Mutational analysis of a minibinder against ribosome-binding factor A

The target was ribosome-binding factor A, a bacterial protein that assists maturation of the small ribosomal subunit. Its site comprised a strand, neighboring loops and flanking helices, and the binder was a helical protein of 85 residues.

Target sequence: MTTRRQQKVSELIRNVISQLLIERGVHSTGIHGLITVTKVSMTPDLKWAKVYVSNMSSSEEQSQTIQALNEEKKMVQSTIGRELKLRFTPHVEFILDTSLDYSDRIDELLKGEKKNNE

Starting binder sequence: MLSREERKLRKILLEKISLGIDQFKRKIKYLKKKGLLNEANKRKAKREARKAYEFLVRRFGRNNPAYMQLIKQFYLRMRRIYESQ

The two are predicted to dock like this:
């Protein structure tokens, strides 16, 4: 169940992180391809934020990007706290959004086989 | 007409395309503002757009012409963004 405050703070966090991904991605070698923040899911107490990102690139580049983002999570958390002037800075975890893989998953189940990574 | 599942997938595709275009616009605007839209970064942006296009074609475009139409429009929008610089 998501309160109005959770929704408002989640959208603000999404905007801050979207800009931060651009600024850090320009200078980082571990962040690949087009990355978009698709959803921010916060706990009711606003202490935790799961940040879902879509990355339209190879599976290897997706894994590399998620790892690189999570290695930078303390910097991301600090930026959120500063930009939004929150009393408590939420913990952040970056999670790959796999919704675009949904149709491939269904096709594999119908065939009775699992695909390896392309 | 599209099935219920096909309409759901189309909605997901449209949502991700829209977010992708917005993020790409932000990136190009940022690079231009910072004086970083040099030839190397233009080449990277072009490659990024092509990779995103190819990703969507592999996952959606081969199975449905309507998805392919959306993916082509996405790519055209991305090209206009970086070519107008």
């Amino acid at each position: 169940m998501t309160t109005r405050r959770q929704q408002k703070v989640s959208e603000l966090i999404r905007n801050v992180i979207s800009q931060l991904l651009i600024e850090r991605g320009v200078h980082s070698t571990g962040i690949h391809g087009l990355i978009t923040v698709t959803k921010v899911s916060m706990t009711p107490d606003l202490k935790w934020a799961k940040v879902y990102v879509s990355n339209m690139s190879s599976s290897e580049e997706q894994s590399q990007t998620i790892q690189a983002l999570n290695e930078e999570k303390k910097m991301v958390q600090s930026t959120i706290g500063r930009e939004l002037k929150l009393r408590f800075t939420p913990h952040v975890e970056f999670i790959l959004d796999t919704s675009l893989d949904y149709s491939d998953r269904i096709d594999e189940l119908l065939k009775g086989e699992k695909k390896n990574n392309e | 007409m599209l099935s219920r599942e096909e309409r759901k997938l189309r909605k997901i595709l449209l949502e991700k395309i829209s977010l992708g275009i917005d993020q790409f616009k932000r990136k190009i605007k940022y690079l231009k503002k910072k004086g970083l839209l040099n030839e190397a970064n233009k080449r990277k942006a072009k490659r990024e757009a092509r990779k995103a296009y190819e990703f969507l074609v592999r996952r959606f475009g081969r199975n449905n012409p309507a998805y392919m139409q959306l993916i082509k429009q996405f790519y055209l929008r991305m090209r206009r963004i970086y070519e107008s610089q």

Initially, binder helix 1 lay across target Ile22, Thr36, Thr38 and Tyr102, while helix 2 met target Gly33, Met56 and Leu100. All structures, and all verdicts on whether a mutation helped, hurt or left binding unchanged, came from computation rather than experiment. Each variant was made from, and compared with, the best design so far, called the incumbent.

1. The mutation p.Ser3Thr altered a helix 1 residue that had no persistent target contact. Predicted binding was essentially unchanged, and the starting design remained the incumbent. Threonine also stayed clear of the target, which probably made its extra methyl group immaterial.

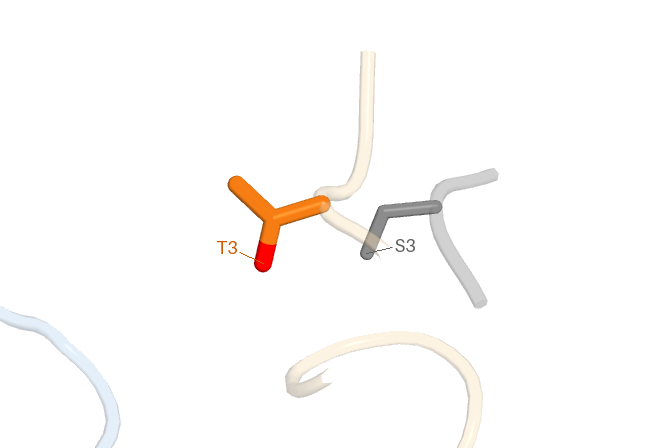
The binder's p.Ser3Thr is shown with the old side chain gray and the new orange; target residues, otherwise blue, are too distant to appear. Throughout, dashed lines are the polar contacts of just the one model drawn; only those that persist from model to model count as bonds in the text.

2. In helix 2, p.Phe55Ile replaced a ring that rested against target Met56, Ser57 and Leu100. The variant ranked lower. Isoleucine still reached Met56 and Ser57 but not Leu100, and its branched shape probably covered the target loop less well than a broad, flat ring.

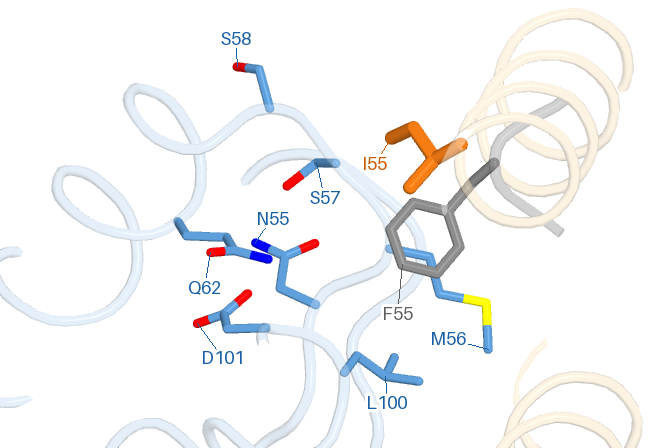
Binder p.Phe55Ile is shown beside target Met56, Ser57 and Leu100.

3. The pair p.Lys44Glu and p.Glu48Phe changed a helix 2 lysine without lasting contacts and a glutamate lying against target Gly33. The calculation disfavored it. The new glutamate grazed target Val26, while the phenylalanine met only Gly33. The ring may have added bulk without useful packing, although the two mutations were not separated.

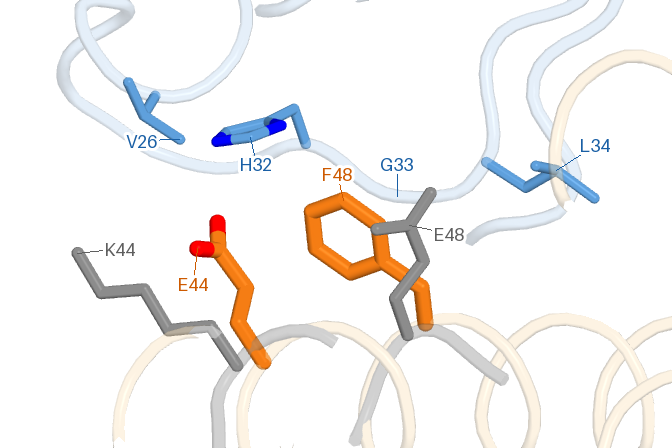
Binder p.Lys44Glu and p.Glu48Phe appear with target Val26, His32, Gly33 and Leu34.

4. Also in helix 2, p.Glu48Arg and p.Phe60Leu replaced residues touching target Gly33 and Leu100, respectively. Predicted binding was stronger, and both mutations entered the incumbent. Binder Arg48 reached target Leu34 as well as Gly33, whereas binder Leu60 only brushed Leu100. Hydrogen bonds appeared from binder Arg26, Lys27 and Arg47 to target Gln19, the Ile22 backbone and His32, respectively. The binder may have seated itself better, but neither mutation could be credited alone.

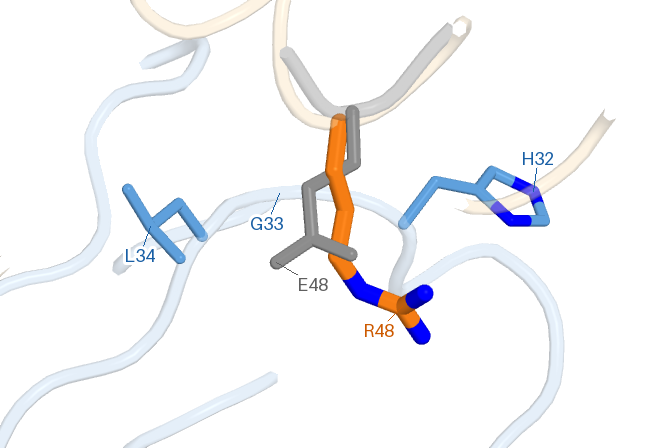
Binder p.Glu48Arg is shown beside target His32, Gly33 and Leu34.

5. The mutations p.Leu19Phe and p.Phe55Val enlarged a helix 1 residue touching target Thr38 and shrank the one covering target Met56 and Ser57. This variant ranked far lower. It could not be placed reliably on the target, so crowding at the strand and lost loop packing remained conjectures.

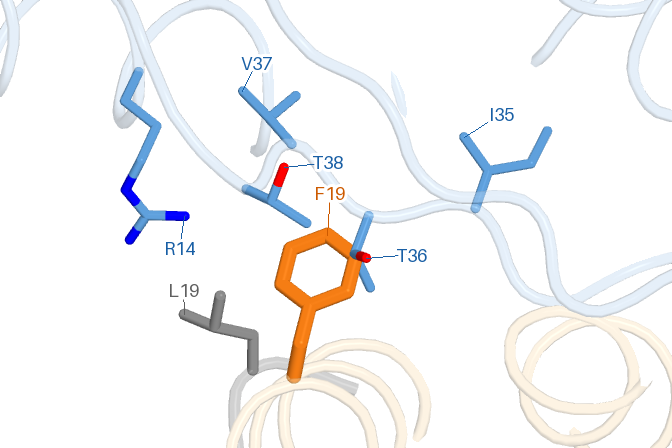
Binder p.Leu19Phe, laid onto the incumbent's pose, appears near target Thr36, Val37 and Thr38.

6. With p.Arg26Tyr and p.Phe55Gln, the residues replaced were a helix 1 arginine that hydrogen-bonded to target Gln19 and touched Ile22, and the ring over target Met56 and Ser57. Predicted binding was much weaker. No dependable arrangement of the complex emerged, and either mutation, or both, could have been responsible.

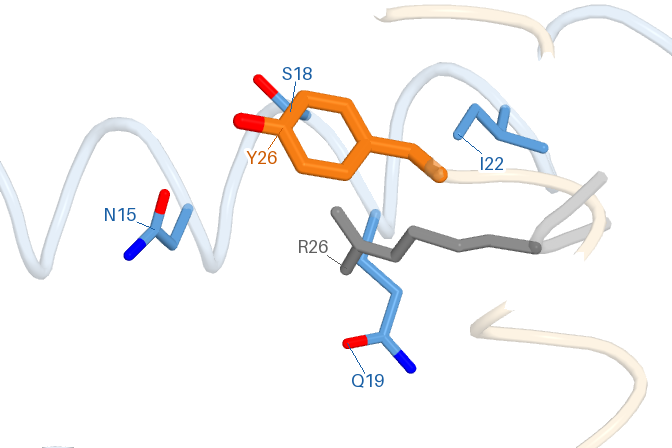
Binder p.Arg26Tyr is shown with target Asn15, Ser18, Gln19 and Ile22.

7. Next came p.Lys16Glu and p.Leu56Arg. The helix 1 lysine had formed a salt bridge with target Asp97, hydrogen-bonded to Ser99 and touched Thr38; the helix 2 leucine had contacted target Met56. The pair was strongly disfavored by the calculation. The binder's placement became uncertain, but repulsion from Asp97 and a charge at a hydrophobic contact were both plausible causes.

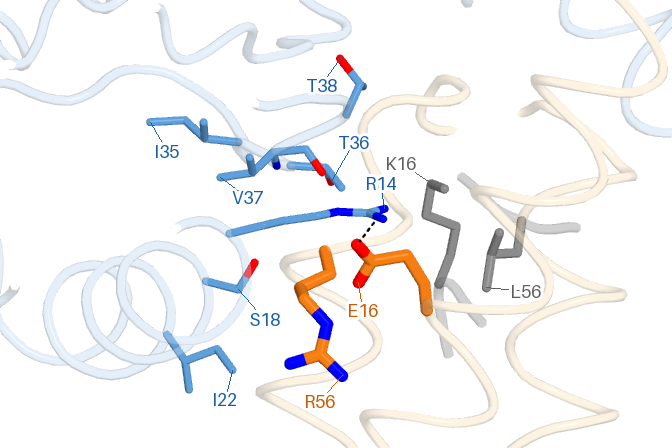
Binder p.Lys16Glu and p.Leu56Arg appear with target Arg14, Ile22, Thr36 and Thr38.

8. Alone, p.Arg26Asn shortened the side chain that engaged target Gln19 and Ile22. The result was a poorer predicted binder. Asparagine lost the hydrogen bond and scarcely reached Ile22, suggesting that arginine's length let it pack against one residue while bonding to another.

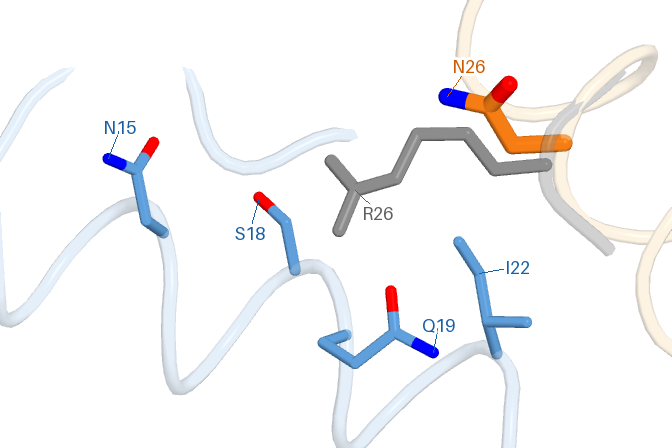
Binder p.Arg26Asn is shown with target Asn15, Ser18, Gln19 and Ile22.

9. The mutation p.Phe55Tyr added a hydroxyl to the ring against target Met56 and Ser57. The variant ranked about level with the incumbent, which was retained. Tyrosine kept these contacts, consistent with aromatic shape being the feature that isoleucine had lacked.

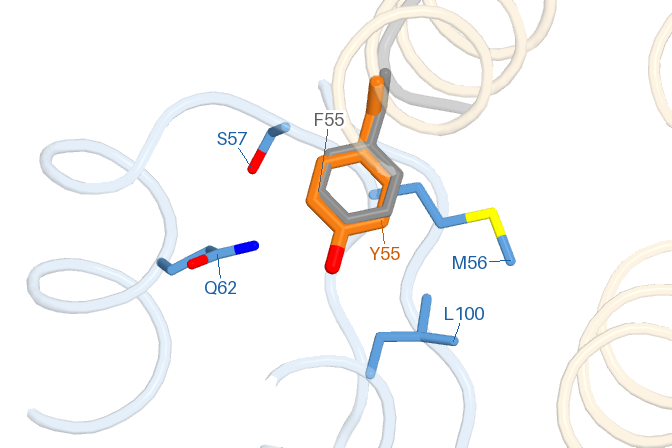
Binder p.Phe55Tyr appears beside target Met56, Ser57, Gln62 and Leu100.

10. With p.Arg48Ile, a hydrophobic residue replaced the arginine lying along target Gly33 and Leu34. Predicted binding held about steady, and the incumbent stood. Isoleucine preserved this packing, which implied that reaching Leu34 mattered more than carrying a positive charge.

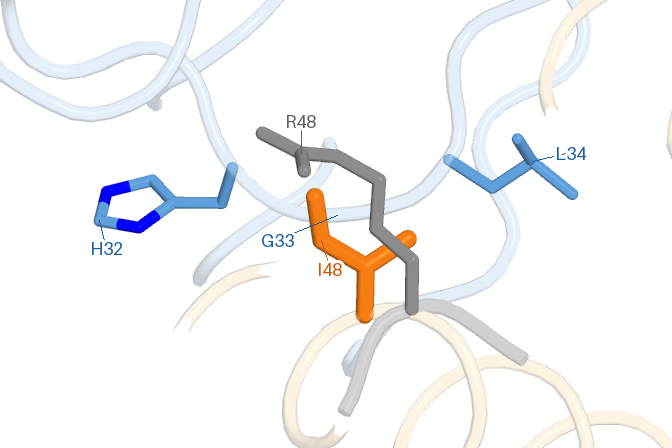
Binder p.Arg48Ile is shown with target His32, Gly33 and Leu34.

11. The charge reversal p.Arg47Glu altered a helix 2 residue that touched and hydrogen-bonded to target His32. The calculation showed no clear preference, so the incumbent stayed. Glutamate hardly contacted His32, but binder Arg48 gained a hydrogen bond to that residue's backbone, perhaps compensating.

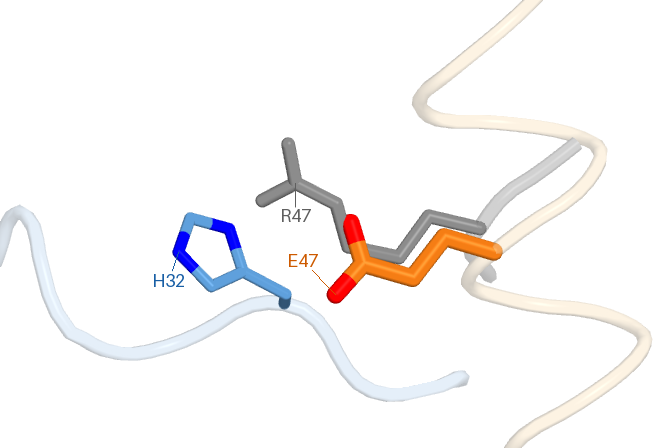
Binder p.Arg47Glu appears next to target His32.

12. In helix 2, p.Arg59Lys exchanged the basic residue that formed a salt bridge with target Asp101. The mutation was predicted to stabilize the complex and was carried forward. Lysine kept that bridge, added another to target Asp104, packed against Leu100 and made a backbone hydrogen bond with Ser103. Binder Glu5 also engaged target Tyr102 and Ile106. Since charge was conserved, lysine's smaller tip probably fitted this acidic helix better.

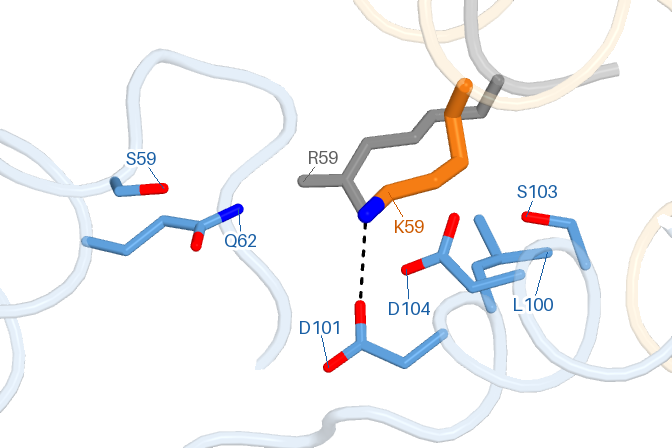
Binder p.Arg59Lys is shown with target Leu100, Asp101, Ser103 and Asp104.

13. In the new incumbent, p.Arg48Phe replaced the arginine against target Gly33 and Leu34. Predicted binding was weaker. As in variant 3, phenylalanine contacted Gly33 alone, and here binder Arg47 and Lys51 also stopped packing against target His32. The rigid ring apparently could not follow the loop to Leu34 as arginine and isoleucine had.

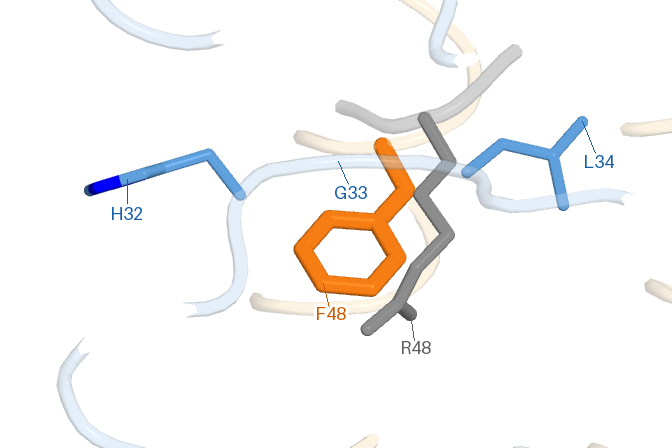
Binder p.Arg48Phe appears beside target His32, Gly33 and Leu34.

14. The pair p.Lys33Arg and p.Phe55Tyr changed a helix 1 lysine with no regular target partner and the ring that now touched target Met56, Ser57 and Leu100. The variant ranked about the same and was not adopted. Arginine likewise found no partner, and tyrosine lost only Leu100, suggesting that this contact was dispensable for the ring.

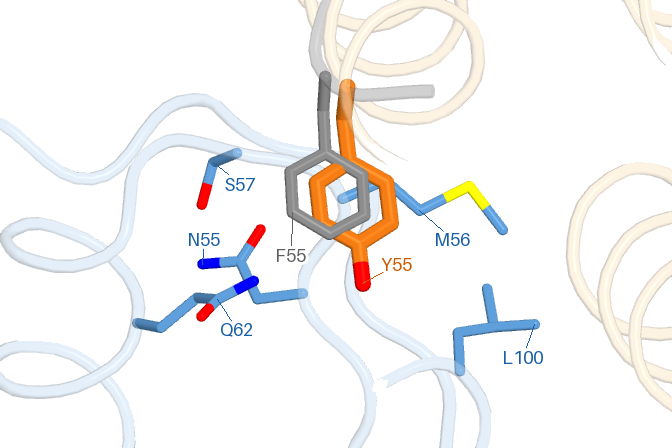
Binder p.Phe55Tyr is shown with target Asn55, Met56, Ser57 and Leu100.

15. In helix 1, p.Leu9Gln replaced a leucine nestled among target Tyr102, Ser103 and Ile106. It was predicted to destabilize the complex greatly. Glutamine made no sustained contact, and binder Glu5 lost its hold on Tyr102 and Ile106. A polar amide was probably ill suited to this largely hydrophobic patch.

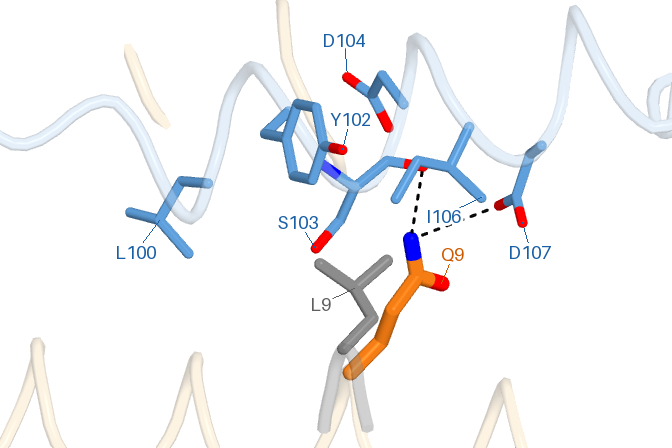
Binder p.Leu9Gln appears with target Tyr102, Ser103 and Ile106.

16. The mutations p.Lys8Glu and p.Phe55Tyr altered a helix 1 lysine resting on target Tyr102 and the ring against target Met56, Ser57 and Leu100. Predicted binding changed little, leaving the incumbent in place. Glutamate did not engage the target, and tyrosine again kept Met56 and Ser57. Binder Glu5 also released Tyr102, so these charged residues' contacts with it seemed secondary.

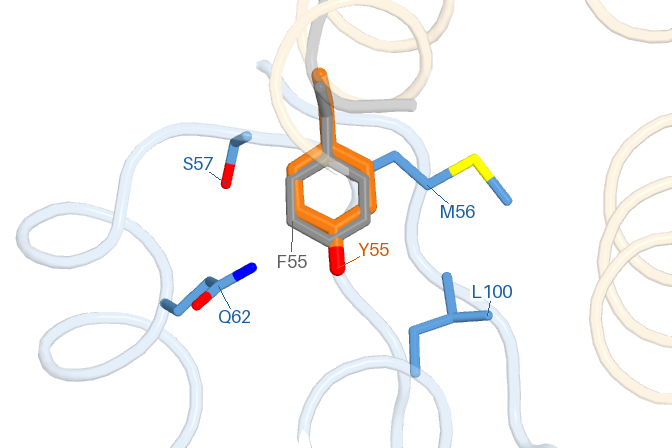
Binder p.Phe55Tyr is shown beside target Met56, Ser57, Gln62 and Leu100.

17. Together, p.Leu2Tyr and p.Leu9Asp replaced helix 1 leucines, the first touching target Leu109 and the second Tyr102, Ser103 and Ile106. The variant was a far poorer predicted binder. The new tyrosine made no lasting contact, and aspartate merely skimmed Tyr102 and Ile106. Given variant 15, losing binder Leu9 was a likely cause, although p.Leu2Tyr may have contributed.

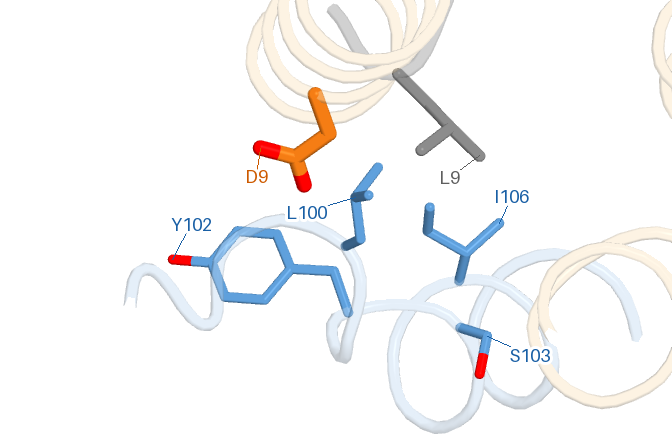
Binder p.Leu9Asp appears with target Leu100, Tyr102, Ser103 and Ile106.

The best design overall was variant 12, carrying p.Glu48Arg, p.Arg59Lys and p.Phe60Leu. It ranked higher than the starting design, and its interface was modelled with confidence.

Final binder sequence: MLSREERKLRKILLEKISLGIDQFKRKIKYLKKKGLLNEANKRKAKRRARKAYEFLVRKLGRNNPAYMQLIKQFYLRMRRIYESQ

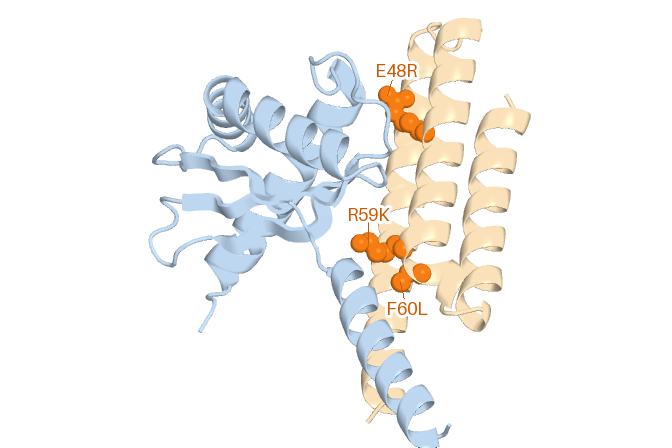
The whole final complex is shown with the target pale blue, the binder pale orange and the side chains that differ from the start as orange spheres.

Against this target, the predictions favored a hydrophobic leucine at binder position 9, facing target Tyr102 and Ile106, and a lysine at position 59, pairing with target Asp101 and Asp104. They also favored an aromatic ring, phenylalanine or tyrosine, at position 55 over target Met56 and Ser57; a long arginine at position 26 spanning target Gln19 and Ile22; and arginine or isoleucine at position 48, reaching target Leu34. Binder Lys16, Leu19 and Leu56 appeared worth keeping, though only paired mutations tested them, whereas positions 3, 8, 33 and 47 tolerated the changes tried. The binder residues to avoid, by these predictions, were a polar or charged one at 9, a short one at 26, phenylalanine at 48 and a nonaromatic one at 55.